The target is the predicted TRAP transporter solute receptor from Actinobacillus.

Target sequence: MKISYKLSLLSGLLLAGIAQAEPTPLKLGTGSDSGLYFVTGNAICQFVNRSENHTACKPLASDASVDNLNKIANGQLDMGIVQSDWQYHAYHGTSSFEGKKNDKLRAIFSIYPEPFTLVVRNDSAIQSIDDLQSKKVNVGVDGSGTQATMNVLLKTKGWTEENFKEALKLTPAEMGKALCEKDVDAISYNVGHPNAALKETANSCDIRLIPVADEVVGKLVAEQGYYAKATIPAKVYKNVEQAVDSFGVYATLVTSSDVSEEQVYRVVKAVFENFDRFKKSHPAFAHLSETEMVKNALSAPLHSGAVKYYKERGWL

Starting minibinder sequence: MTLQEKYEIFLVLQKLKTALSQEYYESRGSPLGEYFDKKIDELEEEMDEFWELYNELKEEEKRKQ

Predicted structure:
Amino acid sequence: MKISYKLSLLSGLLLAGIAQAEPTPLKLGTGSDSGLYFVTGNAICQFVNRSENHTACKPLASDASVDNLNKIANGQLDMGIVQSDWQYHAYHGTSSFEGKKNDKLRAIFSIYPEPFTLVVRNDSAIQSIDDLQSKKVNVGVDGSGTQATMNVLLKTKGWTEENFKEALKLTPAEMGKALCEKDVDAISYNVGHPNAALKETANSCDIRLIPVADEVVGKLVAEQGYYAKATIPAKVYKNVEQAVDSFGVYATLVTSSDVSEEQVYRVVKAVFENFDRFKKSHPAFAHLSETEMVKNALSAPLHSGAVKYYKERGWL
Amino acid sequence: MTLQEKYEIFLVLQKLKTALSQEYYESRGSPLGEYFDKKIDELEEEMDEFWELYNELKEEEKRKQ
């Protein structure tokens, strides 16, 4: 091969490399690569990368909410999927974010709810939260969002775990069997629906979901900016015919104010202009509503790019 | 095929869609990227049929109970 041909190939490769040079992708932190946050971040980035705008997006596995927030704060991530309570804590500098307030944190939208889900056997006399008095209740494992939400609910009610006959700390894999075998009277779980563990539980014994929507819950939701009302859909579990009102945290998409208005606008446009297909990315997305996503459980300010798009659509 | 088996297939198709979207991202702006874009569309249509069948079988099971 001649020197001139090799130089021409190098020049062509440089031009092809420049022509194929991609903008630095927005790095979107997710969660475990087998988890719903990873599916969610990939779905968002799929629509961003397929859109007519030229904003790039790369979903990255991570240790979820707190890890994503720390990496956004230090510039390692541009966006992240975070639970709405952690969004609140990072923006306001509370809980484990005390002394680590991030004034640059911005919300884009909420995604699927993770309603506080209270499950009993269908033949149980339990009809409400009040009926948990002196019952065996699974409150979730230490460090779980389920246990954190249960503790807030109990505190608002003026209760502690001592109001239960027993507070069990079973995993999602253990709790269904325990319920069906009557080792526990009620299980609680913060989860998006449909959920595989609850589906297995409903197939193993007849279950009923308990509404968690009384005056105490109304007060809790009004006082805590990271909870919102959340409906568990009808007919997603065997013999559970009615939608069940509850409350919960939401998976949310957040970013930094350091990410440009144009980039965030393109992210939001890509998702909402493809919304019917976005809702088909996972069963947990089937009941998403644009107008709820722009307001539910968002405690950090909306990013200016999101505000621009939402105003154009008349959602703000 | 049972309702559970159809749901498991849908979850496998979801994982395939995830992998295809990563390949699309890496190849976008090229003929290979256009190929993956088309494959994602075809997969979404197939997944829609599974989603509709899943909902129909759930309703049929209710009518038999």

All structures, and all gains or losses in binding, are computational estimates rather than measurements.

The first candidate carries Q14S in the binder's first helix, where Q14 rests against target S281 and hydrogen-bonds to its backbone. With this change, much tighter binding is predicted. Serine keeps the hydrogen bond and packs against target H282, while binder F10, L11 and E44 gain contacts with target K280, P283 and R277, respectively. The shorter side chain probably lets the helix settle closer. This candidate becomes the current lead.

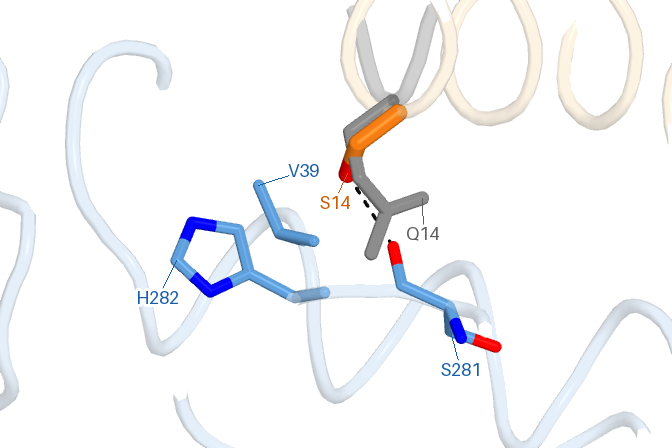
Q14S beside target V39, S281 and H282, with the old side chain gray, the new one orange and target residues blue. The close-ups each come from a single predicted structure, whose polar contacts are dashed; the discussion ignores those that don't recur across predictions.

Y7F+Q22M alters two residues of the first helix: Y7 lies against target V236 and P283, and Q22 against target F38. For this binder, the pair is expected to hinder binding. F7 retains only P283, M22 finds no stable partner, and binder F10 loses target K280. Both changes remove polar groups without adding hydrophobic contact, which may explain the decline, and neither is kept.

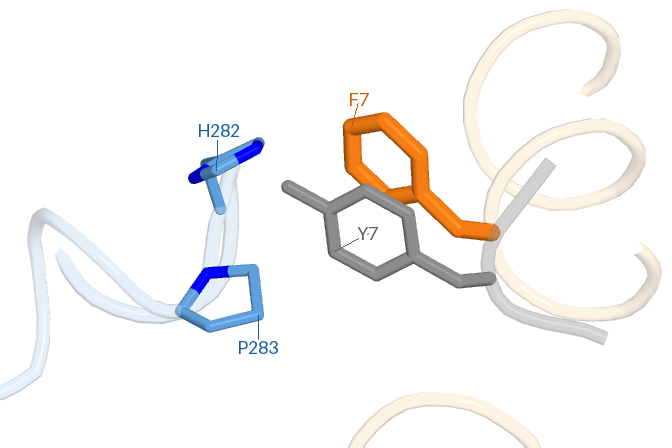
Y7F near target H282 and P283.

K58I replaces a lysine in the binder's second helix that has no persistent target contact in the current lead. Binding is expected to decrease. Isoleucine only grazes target H287, and although binder Y25 gains target P25, binder F10 loses target K280 and binder E44 loses its backbone hydrogen bond with target R277. These distant losses may reflect a subtle repositioning, but the local contacts do not explain them. Lysine stays.

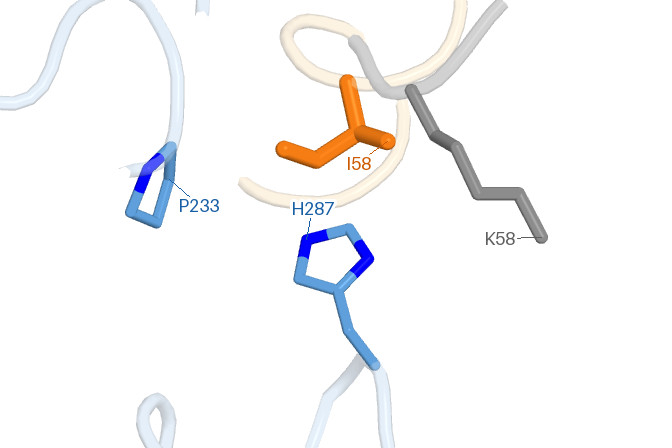
K58I with target P233 and H287.

E44Q+Y54R also concerns the second helix. E44 forms salt bridges with target R50 and R277 and hydrogen-bonds to target Q46, while Y54 packs against target P283 and A286. In this candidate, the modelled interaction is greatly weakened, and no reliable bound arrangement emerges. Removing a negative charge and adding a positive one may be unfavorable opposite such a basic surface, though the two effects cannot be separated. The current lead stands.

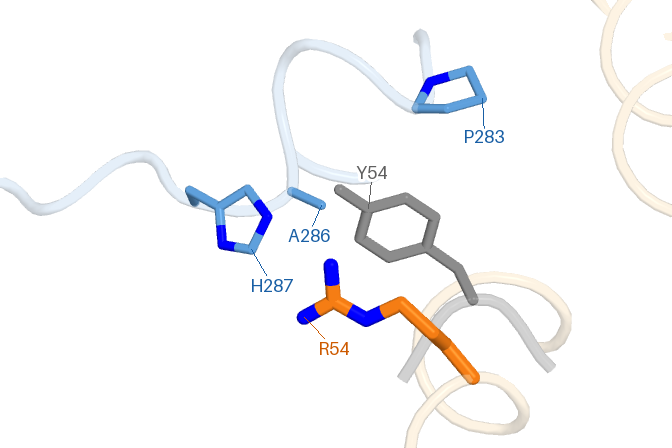
Y54R overlaid on the earlier pose, with target P283, A286 and H287.

In K17R+E61L, the residues replaced are K17 of the first helix, a hydrogen-bond donor to target S281, and E61 of the second, which touches target P233. This candidate is predicted to bind far less strongly and is set aside. Its position on the target is uncertain, so no new contacts can be described. Arginine preserves the charge, but its broad guanidinium group may not fit where lysine does; a contribution from E61L cannot be excluded.

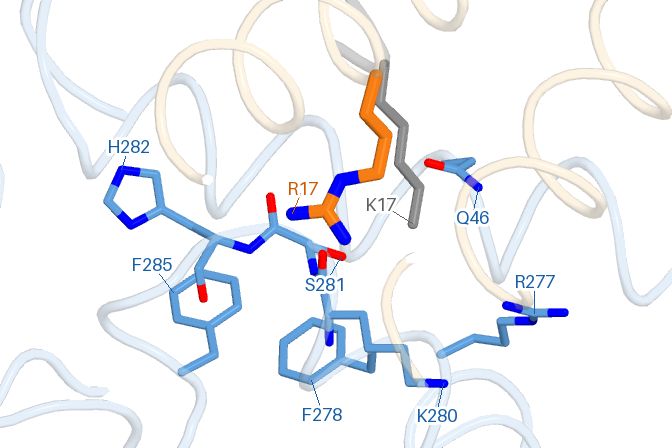
K17R overlaid on the earlier pose, among target residues including Q46, R277, S281 and H282.

F10Y+Y25W enlarges two aromatic residues of the first helix. F10 sits against target K280, H282 and P283, and Y25 against target K58. Relative to the current lead, the pair is predicted to give a much poorer binder, which cannot be placed on the target with confidence. The added hydroxyl or the larger ring could crowd an existing contact, and both changes are dropped.

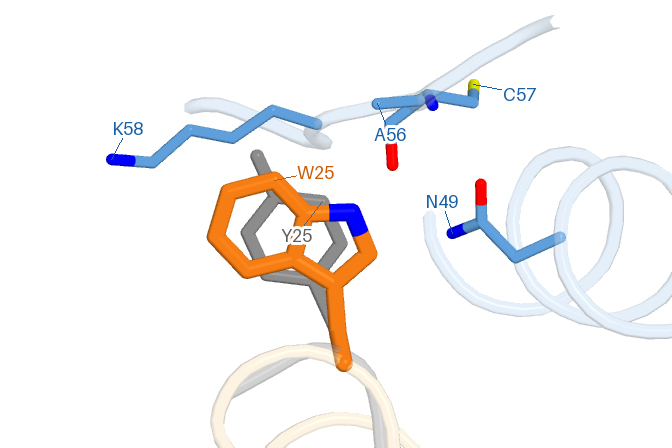
Y25W overlaid on the earlier pose, with target N49, A56, C57 and K58.

D37S changes a second-helix aspartate that holds target R50 through a salt bridge and a backbone hydrogen bond. Introducing it loosens the predicted binding. Serine still hydrogen-bonds to R50, but the binder shifts, its Y25 gaining target P25 and its Y54 losing target A286. A neutral hydroxyl appears to be an inadequate substitute for a carboxylate beside this arginine, and aspartate is retained.

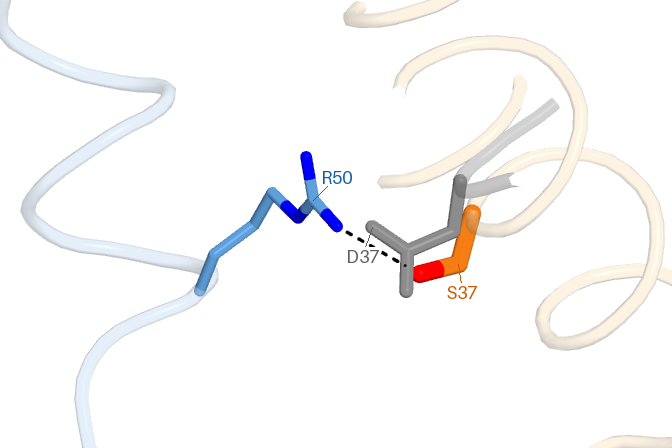
D37S next to target R50.

W51N exchanges a second-helix tryptophan that spreads across target K279, K280 and A286. This change is computed to hinder binding severely. Asparagine makes no lasting contact and the binder moves: its D48 now packs against target K280, but its L11 loses target P283 and its E44 loses packing and a backbone hydrogen bond with target R277. The broad indole ring probably anchors this end of the helix, and it remains in the current lead.

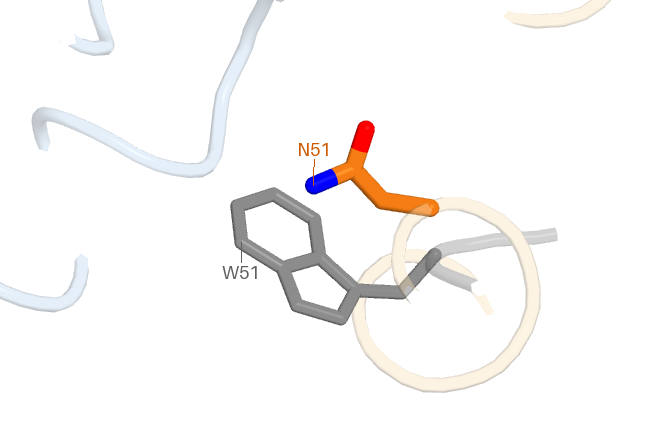
W51N, with no target residue close enough to be drawn.

E8D+F10L+E61L involves both helices. Binder E8 forms a salt bridge with target K199, F10 contacts target K280, H282 and P283, and E61 touches target P233. Binding is expected to increase greatly. D8 preserves the salt bridge, L10 packs only on P283, and L61 brushes target K235. Binder Q4 and W51 gain hydrogen bonds to the backbone of target V236 and K280, respectively, although binder E44 loses its backbone bond with target R277 and binder Y54 leaves target A286.

Smaller side chains at 8 and 10 may allow better seating, but no single change can be credited. The presence of E61L here makes K17R the likelier cause of the earlier loss. All three changes pass into the new current lead.

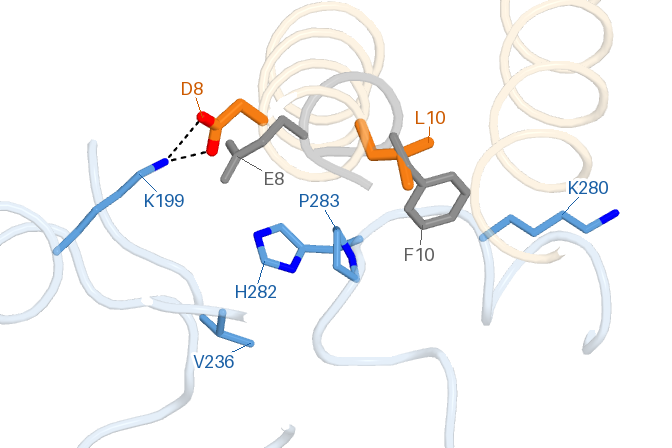
F10L and E8D with target K199, V236, K280, H282 and P283.

S14T+D48N+L61H starts from that design, in which binder S14 bonds to the backbone of target S281 and packs on H282, binder D48 pairs with target R277 and K280, and binder L61 lightly touches target K235. The modelled interaction is much weakened, with no dependable pose. Threonine adds a methyl group at a seemingly tight site, and asparagine cannot form salt bridges. Either could matter, as could the histidine, and none is adopted.

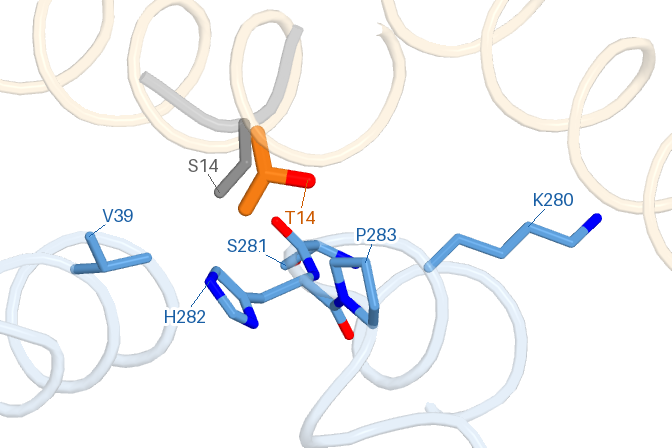
S14T overlaid on the earlier pose, near target V39 and K280 to P283.

I40L+E44M changes adjacent turns of the second helix. I40 packs against target R50, while E44 hydrogen-bonds to target Q46 and pairs with target R50 and R277. This candidate is predicted to bind more strongly. L40 now rests on target Q46, and M44 on target F47 and R277, although binder Q4 and D37 lose their backbone-mediated hydrogen bonds.

Hydrophobic packing seems able to outweigh the lost salt bridges, perhaps because binder D37, D41 and D48 still supply negative charge nearby. A charge at 44 is therefore dispensable in this context. Both changes, whose shares are unresolved, enter the current lead.

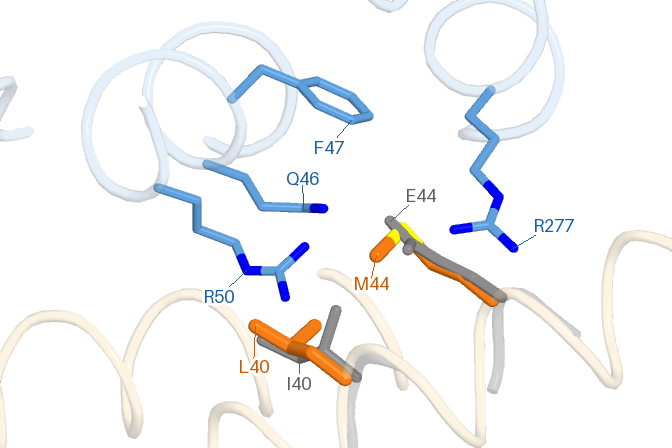
E44M and I40L against target Q46, F47, R50 and R277.

D37S+M47Q alters the second helix where D37 pairs with target R50 and M47 skims target K280. Against the current lead, it is predicted to give a far poorer binder. S37 hydrogen-bonds to R50 and Q47 remains marginal, but binder K17 loses its hydrogen bonds to target Q46 and S281, and binder S21 its bond to Q46. The result agrees with the cost of D37S alone, though M47Q may add to it. Neither is carried forward.

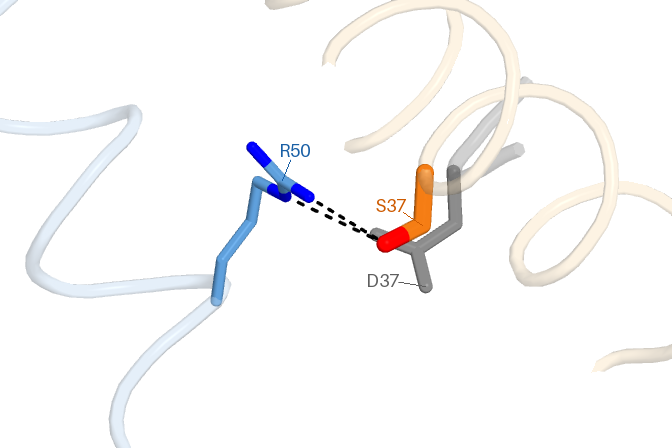
D37S beside target R50.

W51Q+K58Y lies farther along that helix. W51 bonds to the backbone of target K280 and packs against K280, P283 and A286, while binder K58 has only fleeting contact with target A234 and H287. With these changes, much looser binding is predicted. Q51 keeps only the packing on K280, and Y58 reaches target K235. As with asparagine, an amide at 51 probably covers too little surface, although the tyrosine may share responsibility. The current lead is unchanged.

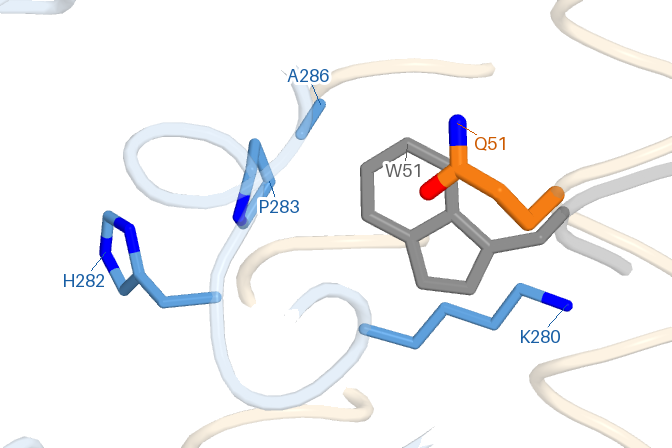
W51Q with target K280, H282, P283 and A286.

K17Y+S21E+K58Y combines that tyrosine with two first-helix changes. K17 hydrogen-bonds to target Q46 and S281, S21 bonds to and packs against target Q46, and binder K58 has the same faint contacts. The combination is expected to hinder binding greatly, and yields no trustworthy pose. Bulkier residues at 17 and 21 plausibly disrupt the hydrogen bonds around Q46, but K58Y is again not isolated. The candidate is discarded.

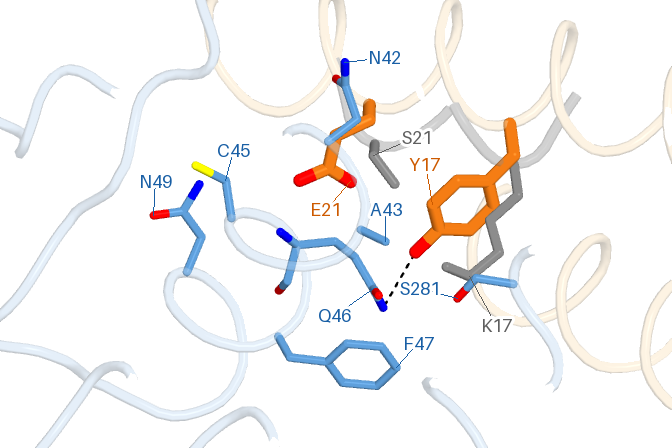
K17Y and S21E overlaid on the earlier pose, near target residues including N42, Q46, N49 and S281.

S14N+D41N replaces the binder serine at target S281 and H282, together with a second-helix aspartate paired with target R50. Binding is expected to fall sharply, and the bound geometry is unresolved. Like glutamine and threonine, asparagine may be too large for position 14, while D41N removes a charge facing R50. Neither explanation is tested alone, and the current lead holds.

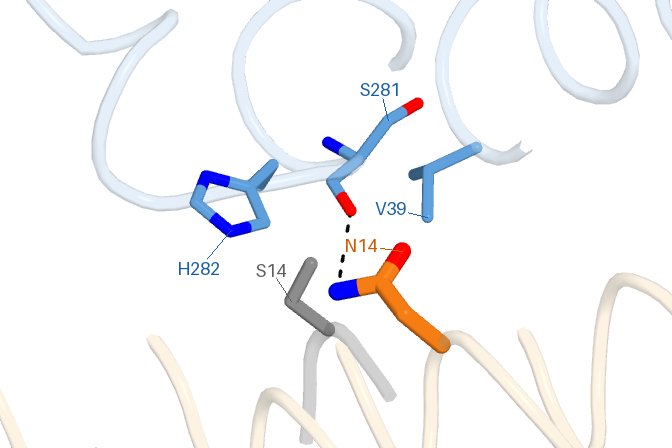
S14N overlaid on the earlier pose, with target V39, S281 and H282.

Q22F changes a first-helix glutamine lying against target F38 and N42. The modelled interaction is weakened, and the change is not kept. Phenylalanine makes no contact with F38 and only grazes N42. Since methionine also lost contact here, this site appears to suit glutamine better than a hydrophobic side chain, despite the nearby aromatic ring.

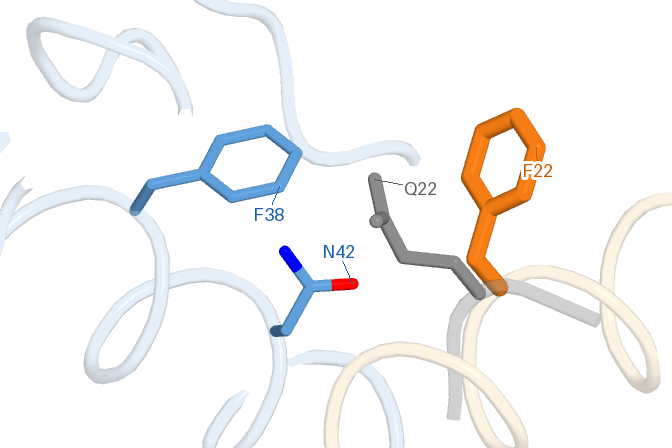
Q22F near target F38 and N42.

The best design overall carries E8D+F10L+Q14S+I40L+E44M+E61L. It is predicted to bind far better than the starting binder, with a confidently modelled interface.

Final sequence: MTLQEKYDILLVLSKLKTALSQEYYESRGSPLGEYFDKKLDELMEEMDEFWELYNELKEELKRKQ

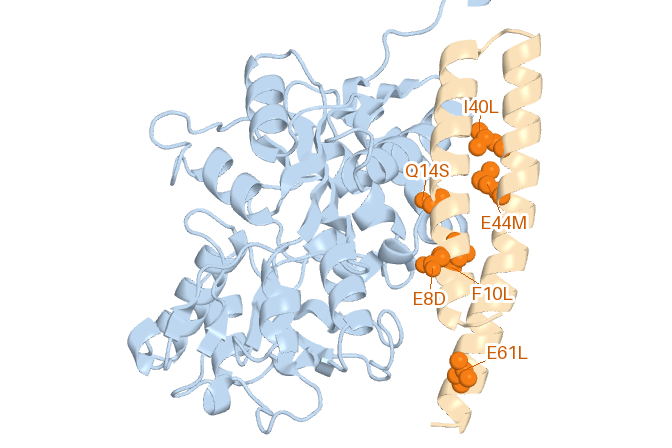
The final complex, with the target pale blue, the binder pale orange and side chains that differ from the start as orange spheres.

The predictions favor a binder that fits closely around target K280 to A286, using a small serine at 14 for the S281 backbone, Y7 and L11 against P283, and a broad tryptophan at 51. These two, S14 and W51, are supported by individual changes. On the neighboring target helix, the favored design places K17 and S21 in hydrogen bonds with Q46, T18 and Q22 against F38 and N42, and Y24 and Y25 against N49.

The predictions also favor acidic binder residues opposite the target's basic ones: D37 and D41 at R50, D48 at R277 and K280, and D8 at K199. Among these, hydrophobic L40 and M44 are favored as a pair for packing on target Q46, F47 and R277. The predictions argue against neutralizing D37, replacing W51 with an amide, or putting hydrophobic residues at binder positions 22 and 58. They also discourage larger side chains at 14, 17 and 21, although most of that evidence comes from combined changes.